Researcher: A helical phenylalanine, with aspartate and glutamate for neighbours, marks this site on a TfoX N-terminal domain-containing protein from Alphaproteobacteria. The binder is a nanobody, and both chains are numbered sequentially rather than by an antibody scheme.

The target is MTASRDFTAFVQELFAPLGGVAVRPMFGGAGVYSRGVMFALIDDDTLYLKADAESKKAFEARGCEPFVYDGKGKPVQMSYWKMPPELVDDADEAVKWAQTALSIARAEKAATPPPSRRVTLGAARRHR

The starting binder is EVQLVESGGGLVQPGGSLTLSCAASGSNLSRYLRAWYRQAPGKKRELVAGITTNGYKYYMDSVKGRFTISRDNAKNSVYLQMNSLRAEDTAVYYCTARPFGYRDRRGNKYWGQGTLVTVSS

Predicted complex (target, then binder):
Amino acid sequence: MTASRDFTAFVQELFAPLGGVAVRPMFGGAGVYSRGVMFALIDDDTLYLKADAESKKAFEARGCEPFVYDGKGKPVQMSYWKMPPELVDDADEAVKWAQTALSIARAEKAATPPPSRRVTLGAARRHR
Amino acid sequence: EVQLVESGGGLVQPGGSLTLSCAASGSNLSRYLRAWYRQAPGKKRELVAGITTNGYKYYMDSVKGRFTISRDNAKNSVYLQMNSLRAEDTAVYYCTARPFGYRDRRGNKYWGQGTLVTVSS
């Protein structure tokens, strides 16, 4: 299962301070949104946060790896990085990391001409 | 006053198993997120496993598949079943409790005093 009911409910509660948090099933997993902007994704009950070239350094310092999916038999790396597992037990810090992810996601949306934004997850997910 | 008391640590050979227990007193912790941390000599304390108020379990990658966390709210307790133990699992293990949810987010995080697990030939 890529995004269990219990994990999804936990993620919604964890990030509730962001406002307008929704978790939407997507191919092979789930997307996590705040007011319609996707800032995180869930795959195999693992939470990944949107990152850019600067913010990924904090993930790398914690030994976290980027999300990679199987795109036609080859790995495709997305700009989402595994949230450090210890943040699950530190809700205030988790929200700070999520606020950074949301800021990055909003900046990318503002810079991209409509309607070209989508997230693609591989075929090896729970929806087989 | 909330007190957490760990038990079940000891000396065990590689490949062996232990069950850690954490009994709580002083307050009902059913609305608390419960977790186990460990600290090996000379290393930073690290999360091992946790369990949410609704029963969702999460683990650090190195213990996933070998360790199982559980809780029993009627006994105000949390447990860690540790299987296929390795030398690198040697550490002092601490249980924790902290409030979870919007209204309780600013509540205290409580720590036990720890129980030693030694995995050695």

Modeller: Every structure and every effect of a change here is inferred from computation, not measured. Each mutant is compared with its parent, the best design so far.

Researcher: Suppose K109->R is introduced into the binder's CDR3. The starting design has no reliable placement, so the lysine's partners are unknown. What happens to binding?

Modeller: Little change is predicted, and the parent stays. The mutant's placement is uncertain too. Both side chains are long and positive, which may make them interchangeable here.

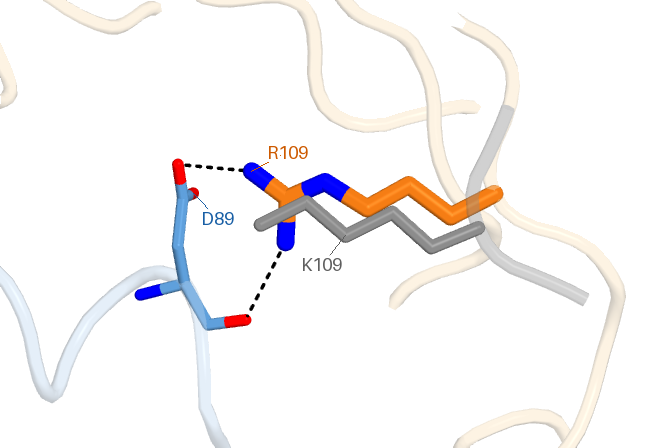
K109->R is shown with target D89, with the old side chain gray, the new one orange and target residues blue. Only one of the repeated predictions is pictured each time, with dashes for its possible hydrogen bonds; some don't hold up in repeat predictions, and the text doesn't count them.

Researcher: Classify R98->D, at another CDR3 position without assignable contacts, as affinity-enhancing, affinity-reducing or neutral.

Modeller: Affinity-reducing in the prediction, so the arginine is kept. No dependable pose emerges, but turning a positive charge negative plausibly suits this acidic site poorly.

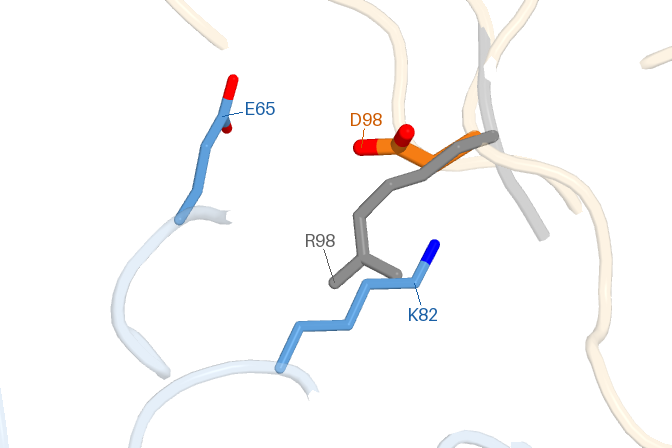
R98->D is shown with target E65 and K82, the old binder laid onto the new pose.

Researcher: Is L29->I in CDR1, together with F100->L in CDR3, likely to gain or lose affinity? Neither old residue has known partners.

Modeller: Likely neither: predicted affinity holds, and the parent stays. Both changes preserve hydrophobic character, but the placement remains unsettled and their separate effects are unknown.

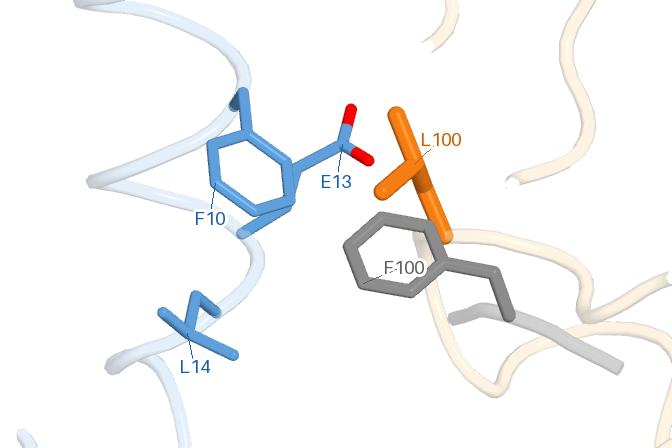
F100->L is shown with target F10, E13 and L14.

Researcher: For T96->R in CDR3, where the threonine's contacts are also unresolved, which way does binding move?

Modeller: In neither direction, as modelled, so the threonine remains. There is still no trustworthy pose. An extra positive charge is apparently not enough at this position.

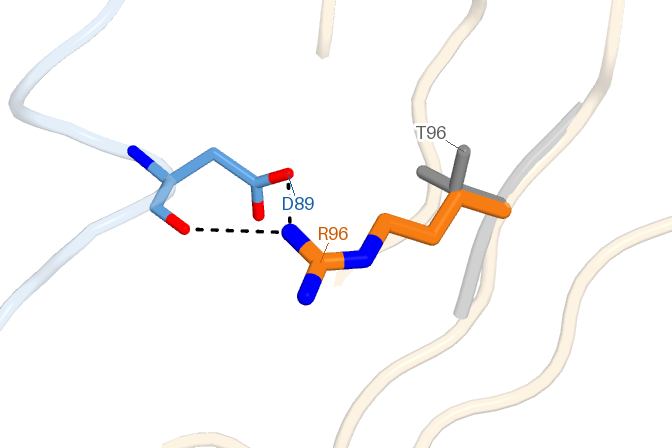
T96->R is shown with target D89.

Researcher: Explain whether N54->D gains or loses affinity. This CDR2 asparagine has no established partner in the parent.

Modeller: It is predicted to lose affinity and is dropped. No reliable contacts explain this, though aspartate is about the size of asparagine, which points to its negative charge as the likely cost.

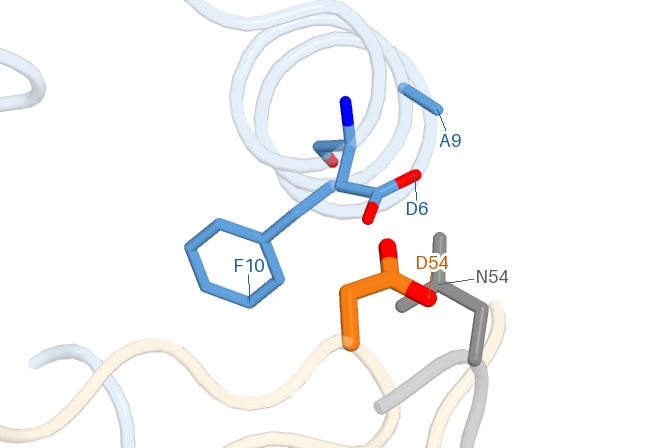
N54->D is shown with target D6, A9 and F10.

Researcher: How does G101->Y fare against the parent? The CDR3 glycine has no side chain and no assignable contacts.

Modeller: It fares better in the prediction and becomes the parent. The binder now takes a definite position, with its Y101 resting against target E13. The ring probably supplies a packing surface for the glutamate's carbon chain, and replacing glycine may also steady the loop.

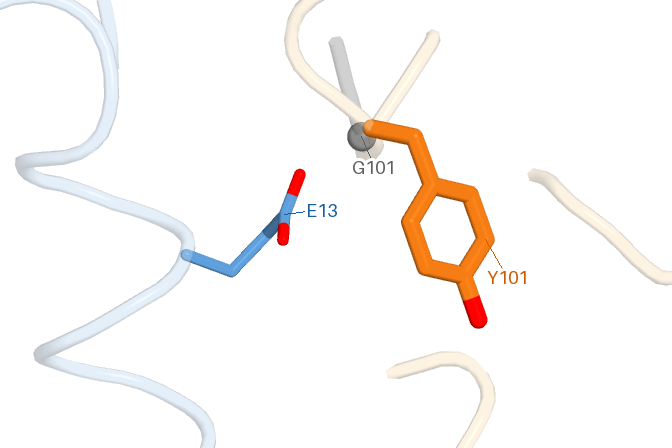
G101->Y is shown with target E13.

Researcher: Suppose L33->V and A35->K enter CDR1 together. The leucine grazes target F10, V88 and D89, and the alanine just reaches D89. What happens to binding?

Modeller: It is expected to weaken greatly, so neither change is kept. The binder loses its settled placement. Valine may be too short, or lysine too bulky despite the nearby acid, but the pair cannot separate those explanations.

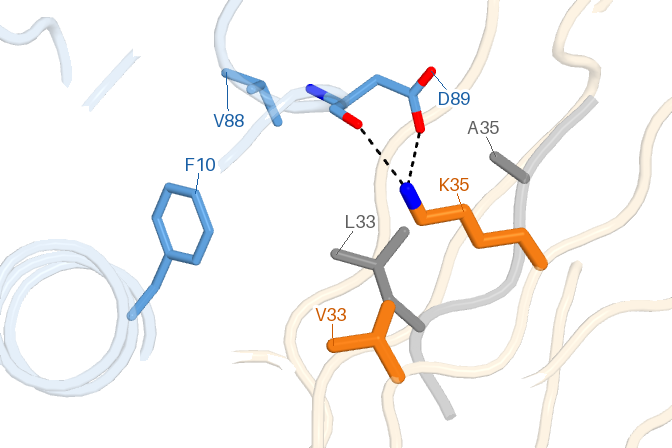
L33->V and A35->K are shown with target F10, V88 and D89.

Researcher: How would you classify R105->E? This CDR3 arginine hydrogen-bonds to the backbone of target E13 and L14 and lies against A91.

Modeller: Affinity-reducing, as computed, and the parent stands. The pose becomes uncertain. Glutamate cannot donate hydrogen bonds to backbone carbonyls as arginine does, and target E13 may repel it.

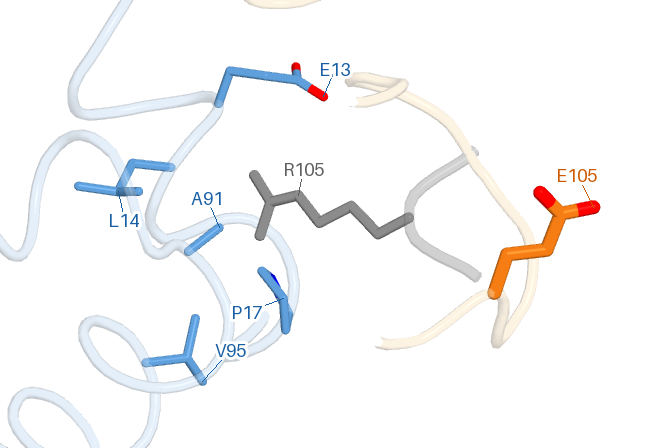
R105->E is laid onto the parent's pose, with target E13, L14, P17, A91 and V95.

Researcher: Assess Y56->K in CDR2, where the tyrosine sits against target D6 and F7. Is a gain or a loss likely?

Modeller: A large loss of affinity is predicted, so the change is discarded. The mutant has no dependable placement. Lysine could in principle pair with the aspartate, but a broad aromatic face seems to matter more here than opposite charge.

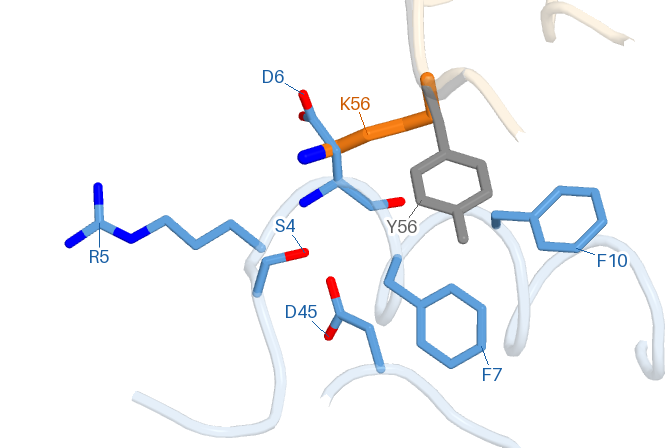
Y56->K is laid onto the parent's pose, with target residues including D6, F7, F10 and D45.

Researcher: Binder R98 now forms a salt bridge with target D89. For R98->G, indicate the direction of any change in binding.

Modeller: Downward: modelled binding deteriorates, and the arginine stays. The pose is no longer secure. Glycine cannot make that bridge, and since aspartate also did worse here, the long, positive side chain is probably what counts.

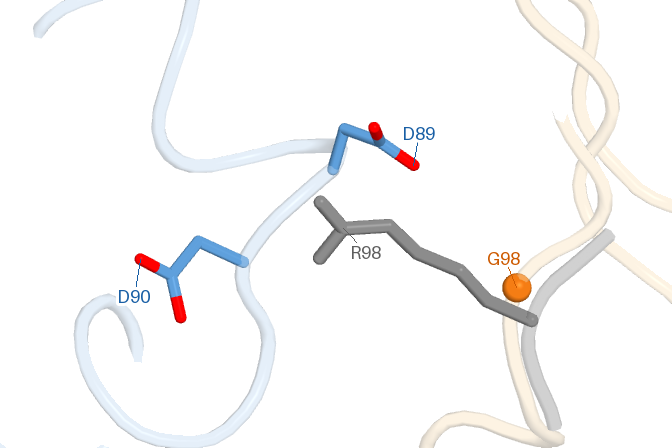
R98->G is shown with target D89 and D90.

Researcher: Does Y56->W gain or lose affinity? It replaces the same CDR2 tyrosine that lies against target D6 and F7.

Modeller: It gains predicted affinity and becomes the parent. Tryptophan keeps those contacts, reaches target F10 and hydrogen-bonds to target D45. Elsewhere, binder Y102 gains contact with target A16. The larger ring probably covers the phenylalanines better while offering an NH donor, which also fits lysine's poor showing.

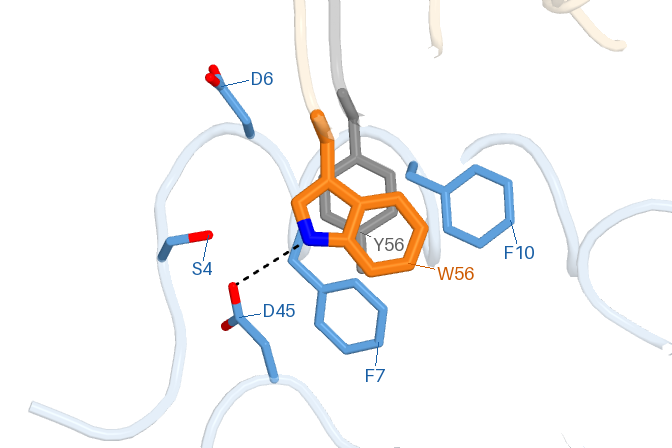
Y56->W is shown with target S4, D6, F7, F10 and D45.

Researcher: Describe briefly how P99->I fares. This CDR3 proline makes no consistent contact with the target.

Modeller: It fares far worse in the prediction, so the proline is retained. Isoleucine makes no consistent contact either. Binder F100 picks up target A91, but binder R98 loses its packing and salt bridge with target D89, and binder Y102 loses its backbone hydrogen bond to target E13. Proline's restricted backbone probably holds the loop so that its neighbours can engage.

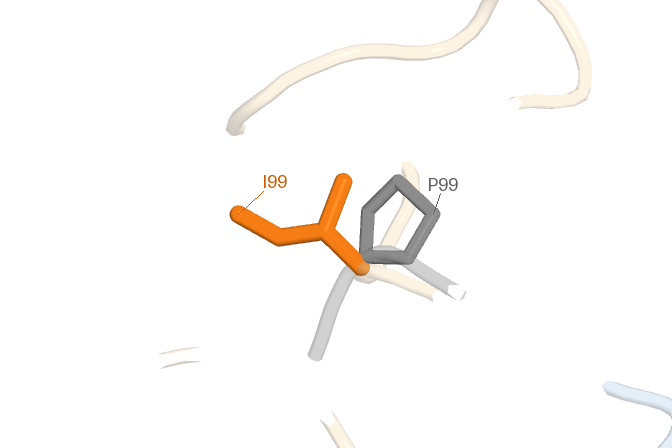
P99->I is shown with no target residue close enough to draw.

Researcher: Suppose Y101->W is introduced into CDR3, where the tyrosine rests on target E13. What happens to binding?

Modeller: It is predicted to weaken sharply, and the tyrosine stays. Tryptophan still rests on target E13, so the contacts do not explain the loss. Its bulk or the missing hydroxyl might be responsible.

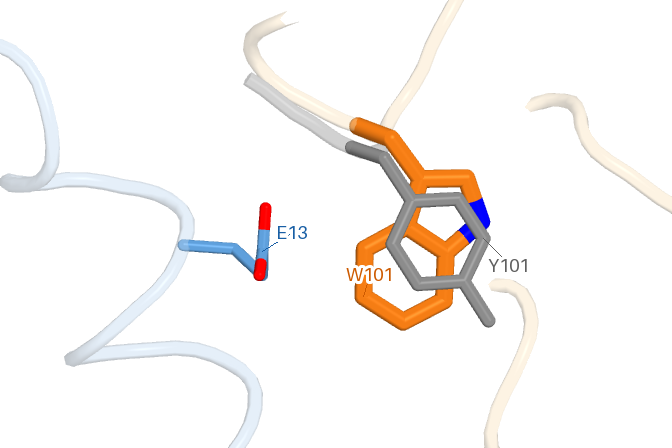
Y101->W is shown with target E13.

Researcher: Classify L33->E, replacing the CDR1 leucine that lightly brushes target F10, V88 and D89.

Modeller: Strongly affinity-reducing, as modelled, so the parent is unchanged. The binder can no longer be placed reliably. Glutamate would bring a negative charge beside hydrophobic side chains and an aspartate, probably a poor match for both. Even a position with light contacts can be demanding.

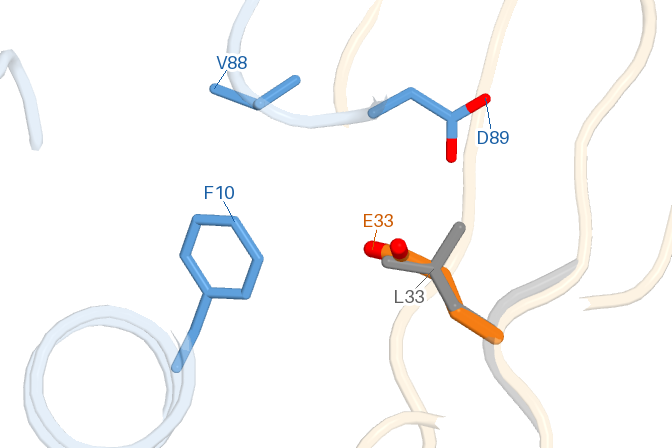
L33->E is laid onto the parent's pose, with target F10, V88 and D89.

Researcher: Assess R34->M in CDR1 together with F100->M in CDR3. The arginine has no persistent target contact, while the phenylalanine lies against target F10 and E13.

Modeller: The pair is predicted to gain affinity, and both changes are carried forward. Binder M34 has no persistent contact, and M100 touches target F10 but no longer E13. Binder L33 now packs against target F10, while binder Y58 loses a hydrogen bond to target D89. A flexible methionine may let the loops close around F10, but neither change can be credited alone.

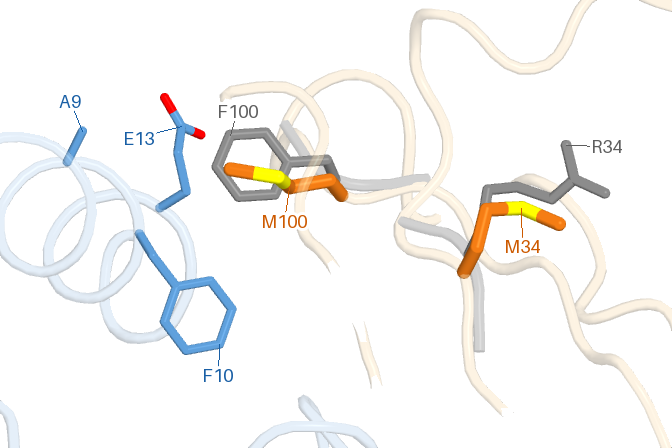
F100->M and R34->M are shown with target A9, F10 and E13.

Researcher: Which design is best overall?

Modeller: The one carrying G101->Y, Y56->W, R34->M and F100->M. Its predicted binding is far better than the starting design's, although the modelled interface is only moderately confident.

Its sequence is EVQLVESGGGLVQPGGSLTLSCAASGSNLSRYLMAWYRQAPGKKRELVAGITTNGWKYYMDSVKGRFTISRDNAKNSVYLQMNSLRAEDTAVYYCTARPMYYRDRRGNKYWGQGTLVTVSS

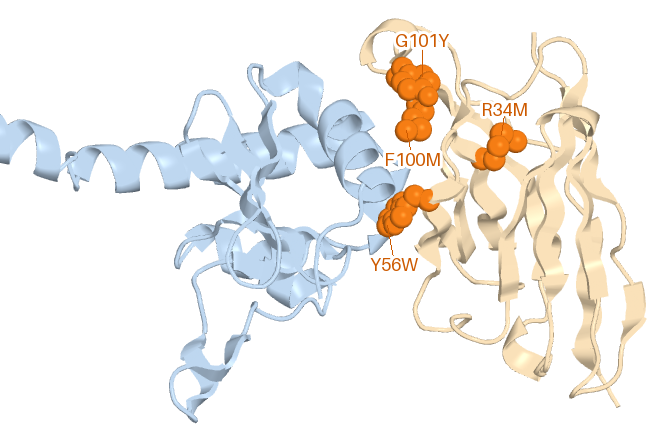
The whole final complex is shown with the target pale blue, the binder pale orange and the side chains that differ from the start as orange spheres.

Researcher: What does this target want from a binder?

Modeller: The predictions favor hydrophobic cover for target F10, supplied by binder L33, T52, W56 and M100. Position 56 does best with a large aromatic side chain that can also hydrogen-bond to target D45. Size is no general rule, however: against target E13, binder position 101 favors tyrosine over both glycine and tryptophan.

Around that patch, they favor positive charges and hydrogen-bond donors in particular places. Target D89 takes salt bridges from binder R98 and K109 and a hydrogen bond from framework Y37. Binder R105 bonds to the backbone of target E13 and L14, while binder Y102 makes a backbone hydrogen bond to E13 and covers target A16 and P17. The binder's framework adds packing, with L47 against target E86 and D89, and M60 against target P85.

The predictions argue against acidic side chains at binder positions 33, 54, 98 and 105, lysine at 56, glycine at 98, and valine at 33 combined with lysine at 35. They also favor keeping binder P99, which appears to shape CDR3 without steadily touching the target itself.